The binder covers a mostly helical surface of a tetratricopeptide repeat protein from Bacteria candidate phyla. Leucines, isoleucines and alanines form a nonpolar patch there, bordered by arginines and a few other charged residues, with a basic loop to one side.

Target sequence: MNDAIERILLIRENREPGNEALLLYARTLSLRESGAADSAAATAREGLARFPNARIRYHWQYLLAEVARERGDHLAAIRYALMVADSTSKSRLVPYALKLAGDEIVLMGDDPAKALRLYQALLERYPASPLAPPVRAQVMEIRRKLQL

The starting binder is a 72-residue minibinder whose first helix supplies most of the contacts, with some help from the second.

Starting sequence: DDDDEDEDEIDMILDDIEVLMAKLLVLYYKLFERRSSSSSSSDDDEEKLIAKMASAESQLRALIKRLDAMLQ

Folding the sequences together gives this model.
């Protein structure tokens, strides 16, 4: 148990500043798991405000997208998801964020072309992702409905 | 170039390690609370908690091994 933790603490001392962002993210996860979604979101916003360059920042943004989706706040969900997916982000969350944003745009129903662009970006950039097969099916279904 | 791709992979592994460390912290706190409680709640729940910790530790060990290989 402790061997792996000891090794990571050694690596962190060489590559990462202190533990405050990690502890705040652990708090975010605990609140999310307990079903306290609003408290988890508040903690994630605190994390982004206090640690805007933390390695974990994309996980706070993705959690905020998830909570916004659960609340039916499509625009907020899309905005947070695109912050994760935007630019040169190398986070493993990028394909999940692209799918989340595309799905929320589909639910809004007013810009299927934008949803298709996000799905196609996922398929092009992450062809081996476990998300690729269901996203291909969604793309085909949207195109079928739009007769494209 | 190749160096940029290696740095990106290292950053992804370090991100995964951060997430697993946070998950282990949550699990440790839950285990501490259960053992500090005078409640005799289910041993089955503690076994599930310990199994989650072991799984997270195994994943963490694999990531550290991969990171070590990349830093050689």
């Amino acid at each position: 148990m402790n061997d792996a933790i000891e090794r990571i603490l050694l690596i962190r001392e060489n590559r990462e500043p202190g533990n405050e962002a990690l502890l705040l993210y652990a708090r975010t996860l605990s609140l999310r798991e307990s079903g306290a979604a609003d408290s988890a979101a508040a903690t994630a916003r605190e994390g982004l405000a206090r640690f805007p360059n933390a390695r974990i920042r994309y996980h706070w943004q993705y959690l905020l997208a998830e909570v916004a989706r659960e609340r039916g706040d499509h625009l907020a969900a899309i905005r947070y998801a695109l912050m994760v997916a935007d630019s040169t982000s190398k986070s493993r969350l990028v394909p999940y964020a692209l799918k989340l944003a595309g799905d929320e745009i589909v639910l809004m129903g007013d810009d299927p072309a934008k949803a298709l662009r996000l799905y196609q970006a996922l398929l092009e950039r992450y062809p081996a992702s476990p998300l690729a097969p269901p996203v291909r099916a969604q793309v085909m279904e949207i195109r079928r409905k739009l007769q494209l | 170039d190749d160096d940029d791709e290696d740095e990106d992979e290292i950053d992804m592994i370090l991100d995964d390690i951060e997430v697993l460390m946070a998950k282990l912290l949550v699990l440790y706190y839950k285990l501490f609370e259960r053992r500090s409680s005078s409640s005799s709640s289910s041993d089955d729940d503690e076994e599930k908690l310990i199994a989650k910790m072991a799984s997270a530790e195994s994943q963490l060990r694999a990531l550290i091994k991969r990171l070590d290989a990349m830093l050689q």

All structures and binding changes here are computational predictions, not observations. Each trial makes its replacements in the current lead, the best design up to that point, and is compared with it.

## Trial 1

With E9D+E18Q in place, predicted binding stays about level. Binder position 9 makes no lasting contact with either side chain. The binder's E18 forms a salt bridge with target R12 but also sits near the like-charged target E16. Neutral Q18 leaves both and rests against target R55, so a lost attraction and a relieved repulsion may cancel. The starting design remains the current lead.

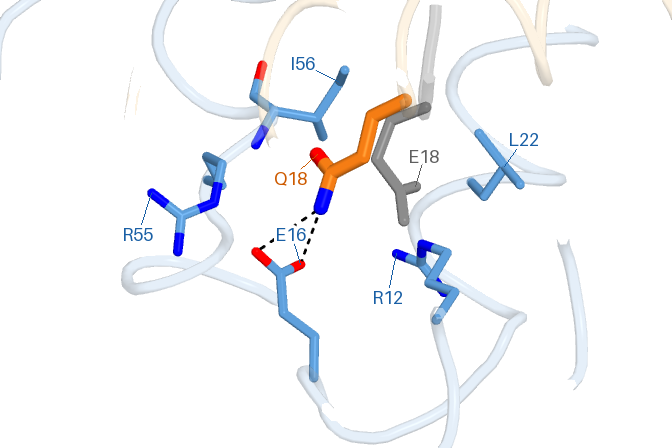
E18Q near target R12, E16 and R55, with the old side chain in gray, the new one in orange and target residues in blue. The close-ups each come from a single predicted structure, whose polar contacts are dashed; the text goes by what most predictions agree on, which may be fewer bonds.

## Trial 2

L14Q is predicted to make the binder bind better. L14, in the first helix, only leans against target R55. Glutamine keeps that contact and adds a hydrogen bond to the arginine, which probably suits this polar spot better than a purely nonpolar side chain. The variant becomes the current lead.

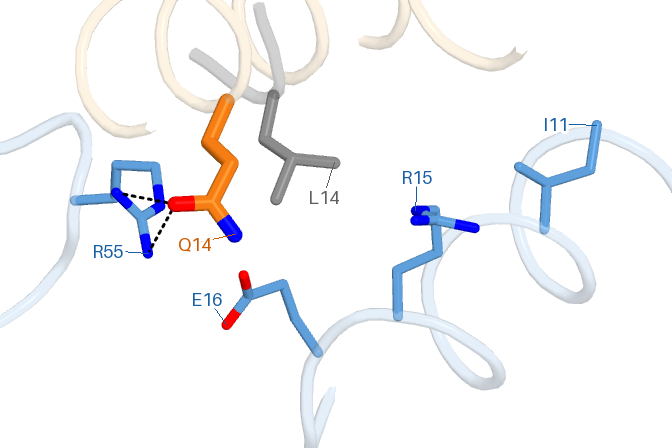
L14Q with target I11, R15, E16 and R55.

## Trial 3

In silico, E18P+K23R should lower affinity. Binder K23 only grazes target L29, whereas R23 lies against it and forms a salt bridge with target E33. P18 touches target I56 but gives up the glutamate's salt bridge with target R12. The binder shifts, gaining some contacts and losing others, including the hydrogen bond from its D15 to target H59. Proline lacks the backbone NH that a helix needs and is the likelier cause, though it is not tested alone. Neither replacement is kept.

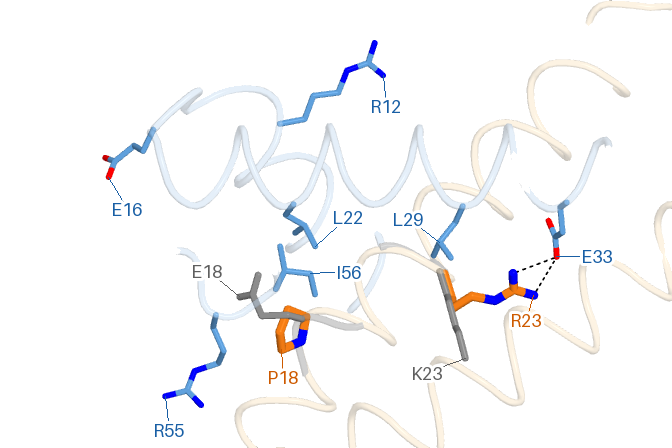
E18P+K23R with target R12, L29, E33, R55 and I56.

## Trial 4

L25Q+L67I probably brings a large loss in affinity. Binder L25 sits in the nonpolar patch among target I5, I8, L22 and A26, while L67 in the second helix has no stable contact with the target. The variant yields no reliable bound structure. Burying a polar amide in that patch is a plausible cause, but an effect of I67 on the binder's fold cannot be excluded. The current lead stands.

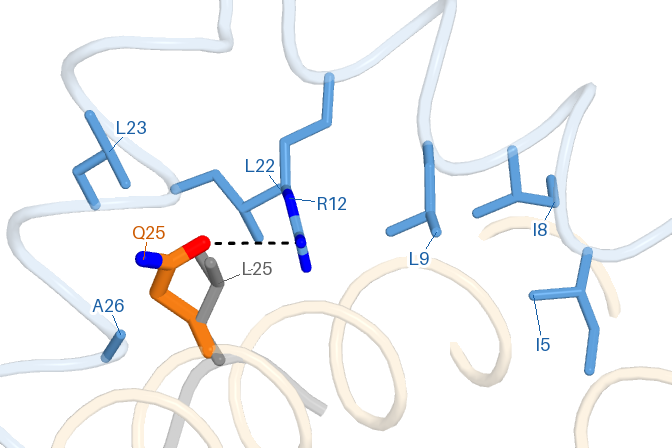
L25Q among target I5, I8, L22 and A26.

## Trial 5

The prediction for M12L+I64E is a gain in binding. On the target's loop, binder L12 touches S91 as well as the R92 that methionine reaches. In the second helix, I64 only brushes target I11 and R15, while E64 forms a salt bridge with target R7.

The binder also shifts: its D11 pairs with target K90, its L24 meets target A4, and its E57 comes near the like-charged target D3. Either replacement could drive the gain, and both enter the current lead.

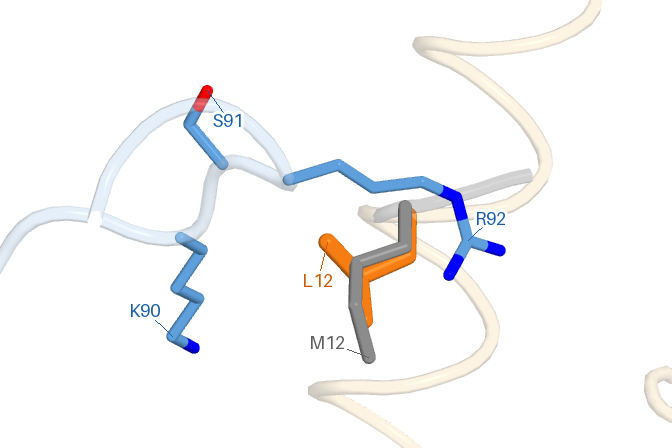
M12L beside target K90, S91 and R92.

## Trial 6

Predicted binding strength for the A22K variant is far lower than for the current lead. Binder A22 fits its methyl group against target Y25 and A26. With lysine there, no dependable complex emerges, which suggests that this close approach of helices leaves no room for a long, charged side chain. A22 stays.

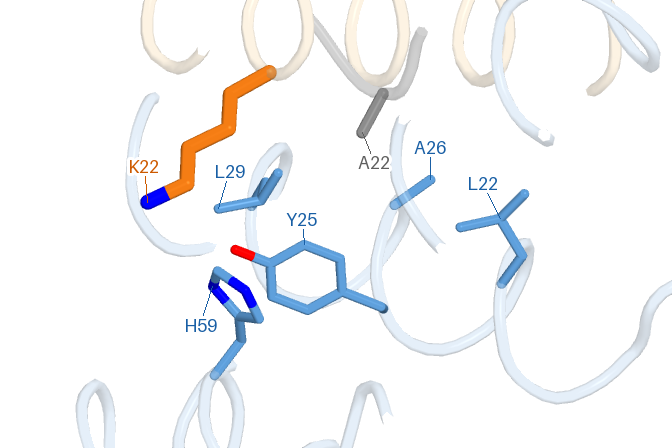
A22K facing target L22, Y25, A26 and L29.

## Trial 7

With D8L+D11E in place, computed binding rises. Binder D8 and D11 both form salt bridges with target K90, and D11 also pairs with target R55. Afterwards L8 and E11 still lie against K90 without those bridges, and E11 keeps the bridge to R55. Leucine may suit the lysine's hydrocarbon stem, and both new residues favor a helix more than aspartate does, but the contacts alone do not explain the gain. Both replacements carry forward.

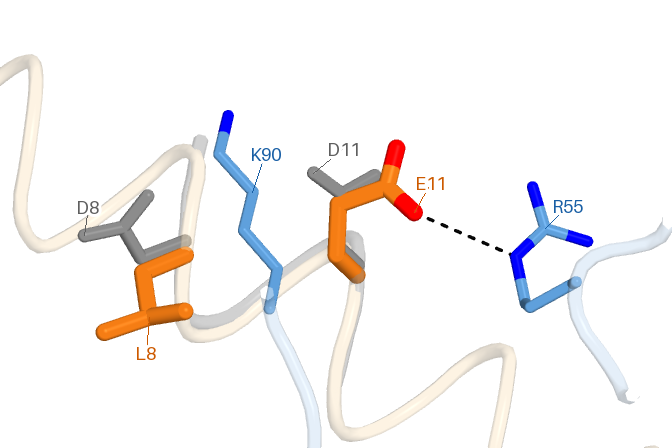
D8L+D11E beside target R55 and K90.

## Trial 8

A22E+E57D is expected to make the binder bind much worse. The first replacement puts a charge where binder A22 meets target Y25 and A26. The second shortens binder E57, which lies along target D3 and A4 and pairs with R7. The variant cannot be placed on the target with any certainty. Given the lysine result, crowding at position 22 could be enough, although D57 may contribute. Both are dropped.

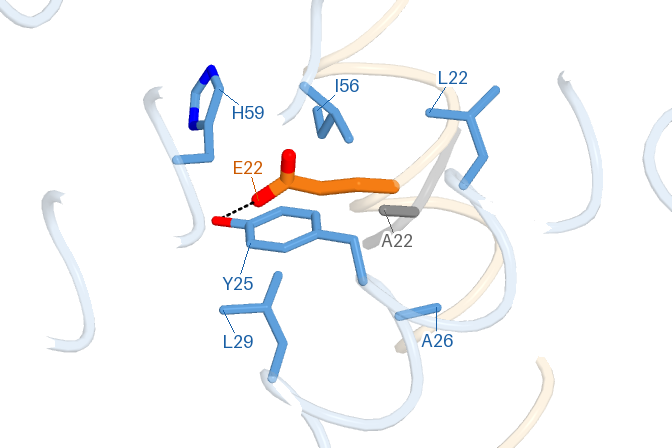
A22E facing target L22, Y25, A26 and L29.

## Trial 9

In silico, A22P should sharply lower affinity. Binder P22 keeps alanine's contacts with target Y25 and A26, and both it and binder E18 now touch target L22. These contacts do not account for the loss; proline more likely strains the helix in the middle of the interface. The current lead keeps A22.

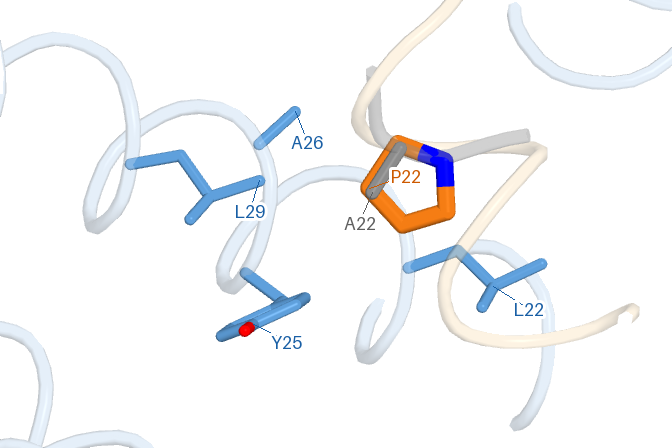
A22P against target L22, Y25 and A26.

## Trial 10

E9D+K30D probably costs affinity. Binder position 9 again stays clear of the target. Binder K30 forms a salt bridge with target E33, while D30 has the same charge as that glutamate and makes no lasting contact. The lost bridge is the natural explanation, since E9D is also part of the level result in trial 1. The pair is not kept.

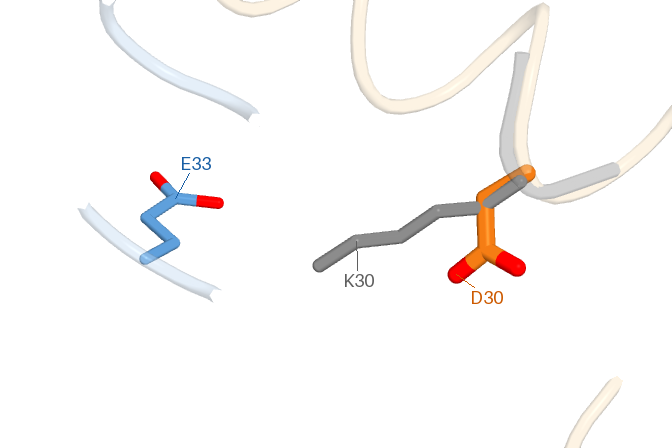
K30D near target E33.

## Trial 11

The prediction for I50Y is essentially no change in binding. In the binder's second helix, isoleucine and tyrosine both rest on target M1. Binder V26 picks up a contact with target L29, to no evident benefit. This edge position appears to accept a larger ring without rewarding it, and I50 stays.

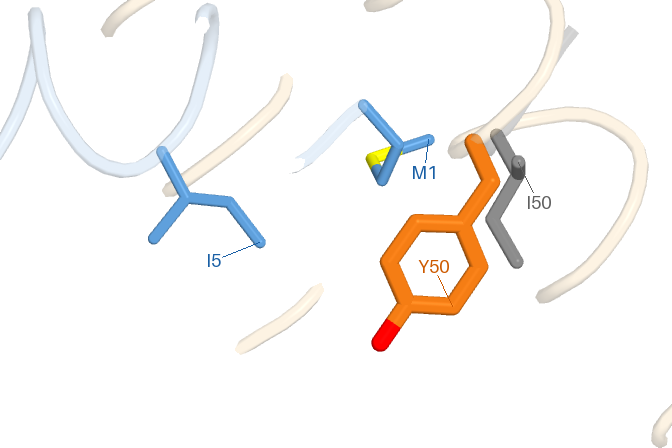
I50Y beside target M1 and I5.

## Trial 12

Predicted binding strength for the E18P+E57L variant is lower than for the current lead. Binder P18 again touches target I56, this time at the cost of a salt bridge with R55. Binder L57 still lies along target D3 and A4 and removes the charge clash with D3, but it cannot pair with R7. Binder D15 gains a bridge to R55, while E11 and L12 lose contacts with the target's loop. Helix strain and lost charge pairing could both matter, and neither replacement is kept.

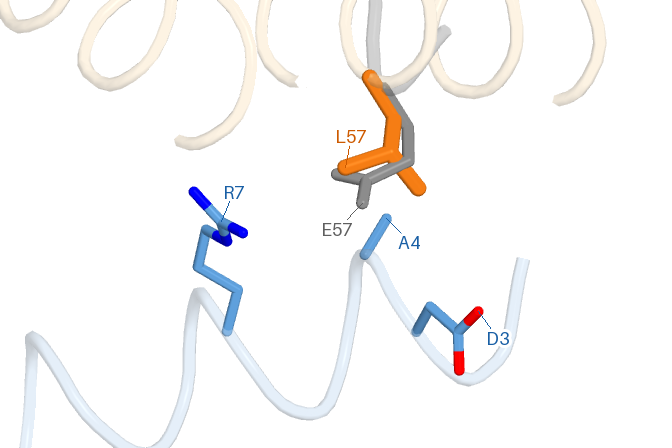
E57L beside target D3, A4 and R7.

## Trial 13

With L12F in place, modelled binding stays about level. Binder F12 retains leucine's contacts with target S91 and R92 and extends to K90. The loop seems to have room for a ring, but the added contact brings no clear advantage. L12 stays.

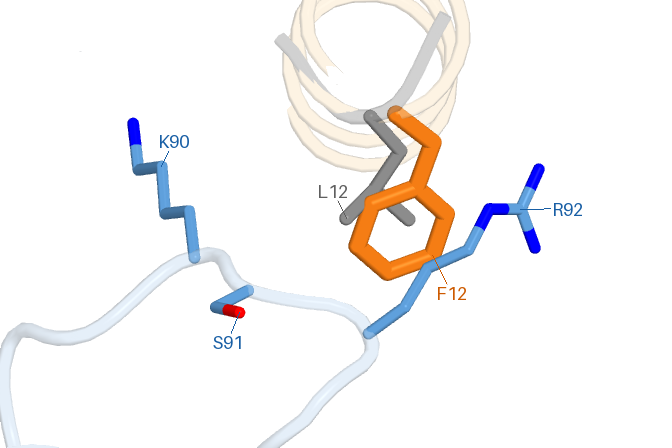
L12F against target K90, S91 and R92.

## Trial 14

V26A+Y28L is predicted to make the binder bind worse. Binder V26 sits against target A26 and S30, which alanine hardly reaches. Binder L28 still meets target I5 and I8, as the tyrosine does. Small contact changes elsewhere run in both directions. Both side chains shrink, so a looser fit on the patch is a reasonable inference, without either being singled out. The current lead is unchanged.

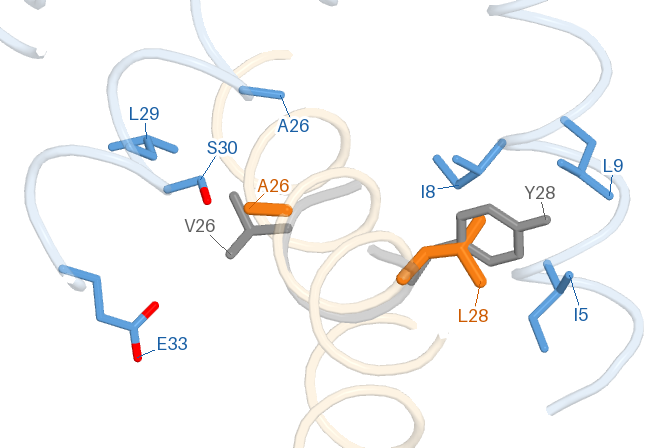
V26A+Y28L with target I5, I8, A26 and S30.

## Trial 15

In silico, E57P+E64A should lower affinity a great deal. Both binder glutamates form salt bridges with target R7. P57 keeps only the contacts with target D3 and A4, and A64 has no lasting contact. The arginine loses these partners just as proline enters the second helix, so the two likely costs cannot be separated. Both glutamates stay.

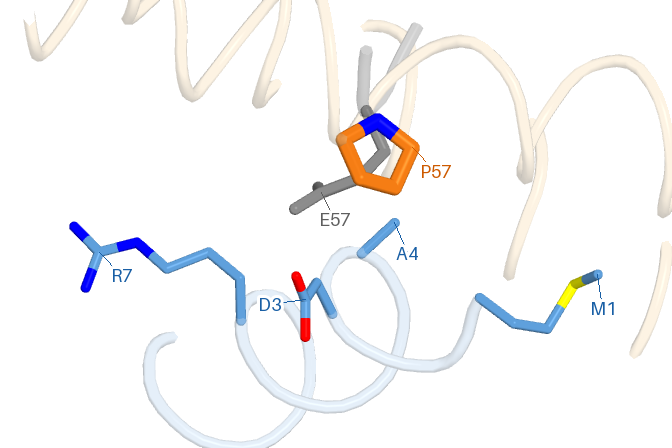
E57P beside target D3, A4 and R7.

## Trial 16

D15S+L24M probably makes no real difference to affinity. Binder S15 still touches target R55 but loses aspartate's contact and hydrogen bond with H59. Binder M24 keeps target A4 but loses leucine's contact with I8. Those interactions appear dispensable here, though the contacts do not show why. The current lead stands.

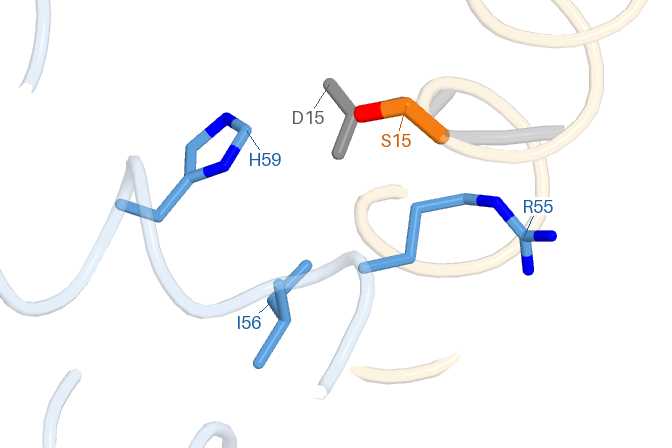
D15S near target R55, I56 and H59.

## Trial 17

The prediction for V19A is a large loss of binding. Binder V19 rests against target H59, and trimming it to alanine leaves no credible bound arrangement. Alanine is comfortable in a helix, so the likely problem is the missing nonpolar bulk against the histidine. V19 stays.

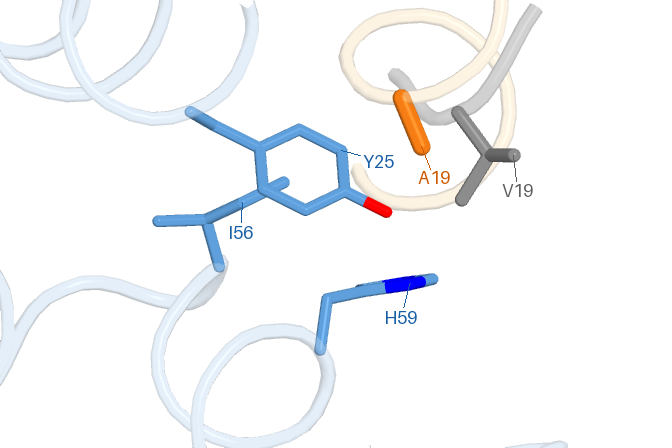
V19A near target Y25, I56 and H59.

## Trial 18

Predicted binding strength for the E18D+L25M variant is about level with the current lead. Binder D18 preserves the salt bridge with target R55. Binder M25 keeps leucine's contacts with target I8, L22, L23 and A26 and reaches I11, while binder M21 loses touch with target I11 and L22. Each replacement preserves the character of its position, and the contacts seem merely redistributed. Neither is kept.

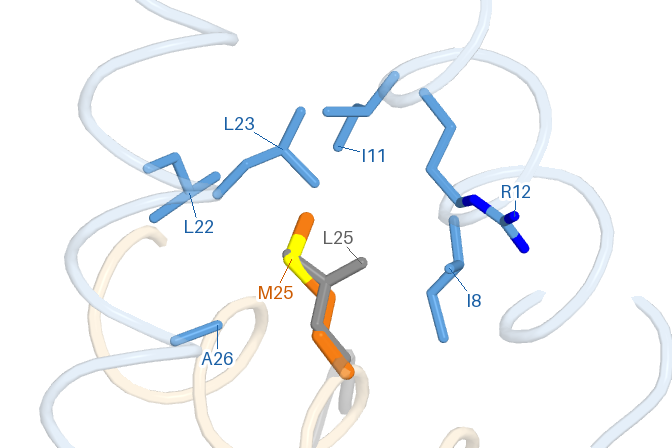
E18D+L25M's methionine replacement, L25M, among target I8, I11, L22, L23 and A26.

## The resulting design

The best design comes from trial 7 and carries D8L+D11E+M12L+L14Q+I64E. It is predicted to bind far better than the starting design, and its interface is modelled with confidence.

Final sequence: DDDDEDELEIELIQDDIEVLMAKLLVLYYKLFERRSSSSSSSDDDEEKLIAKMASAESQLRALEKRLDAMLQ

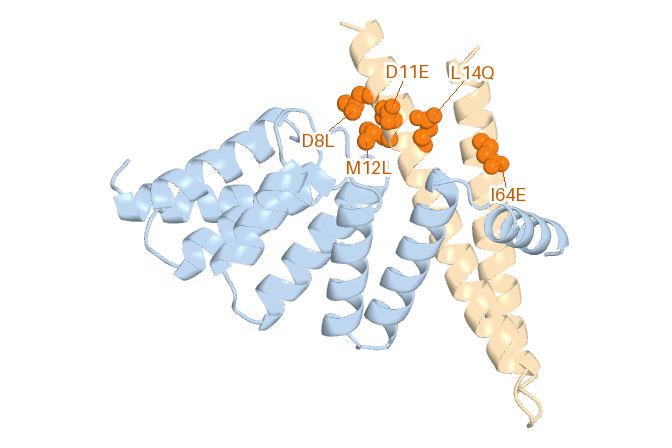
The whole final complex, with the target in pale blue, the binder in pale orange and side chains that differ from the start as orange spheres.

## What the target wants

The predictions favor a closely fitted, nonpolar center on the binder's first helix. The clearest preferences, each tested alone, are for valine over alanine at position 19, against target H59, and for alanine at position 22, against target Y25 and A26. Paired trials also support leucine or methionine at position 25 and keeping the bulk of V26 and Y28.

Around that center, the predictions favor polar partners for the target's charges. Binder Q14 hydrogen-bonds to target R55, with acidic residues at 11 and 18 alongside, although glutamine is tolerated at 18 in the starting design. Binder E57 and E64 pair with target R7, and binder K30 with target E33. On the target's K90–R92 loop, the favored design has leucines at binder positions 8 and 12, and phenylalanine does about as well at 12. Binder positions 15, 24 and 50 tolerate the replacements tried.

The predictions argue against proline within either helix, long or charged side chains at 22, a polar residue at 25 and an acid at 30, with only position 22 tested in isolation. Extra contacts alone do not reliably improve predicted binding.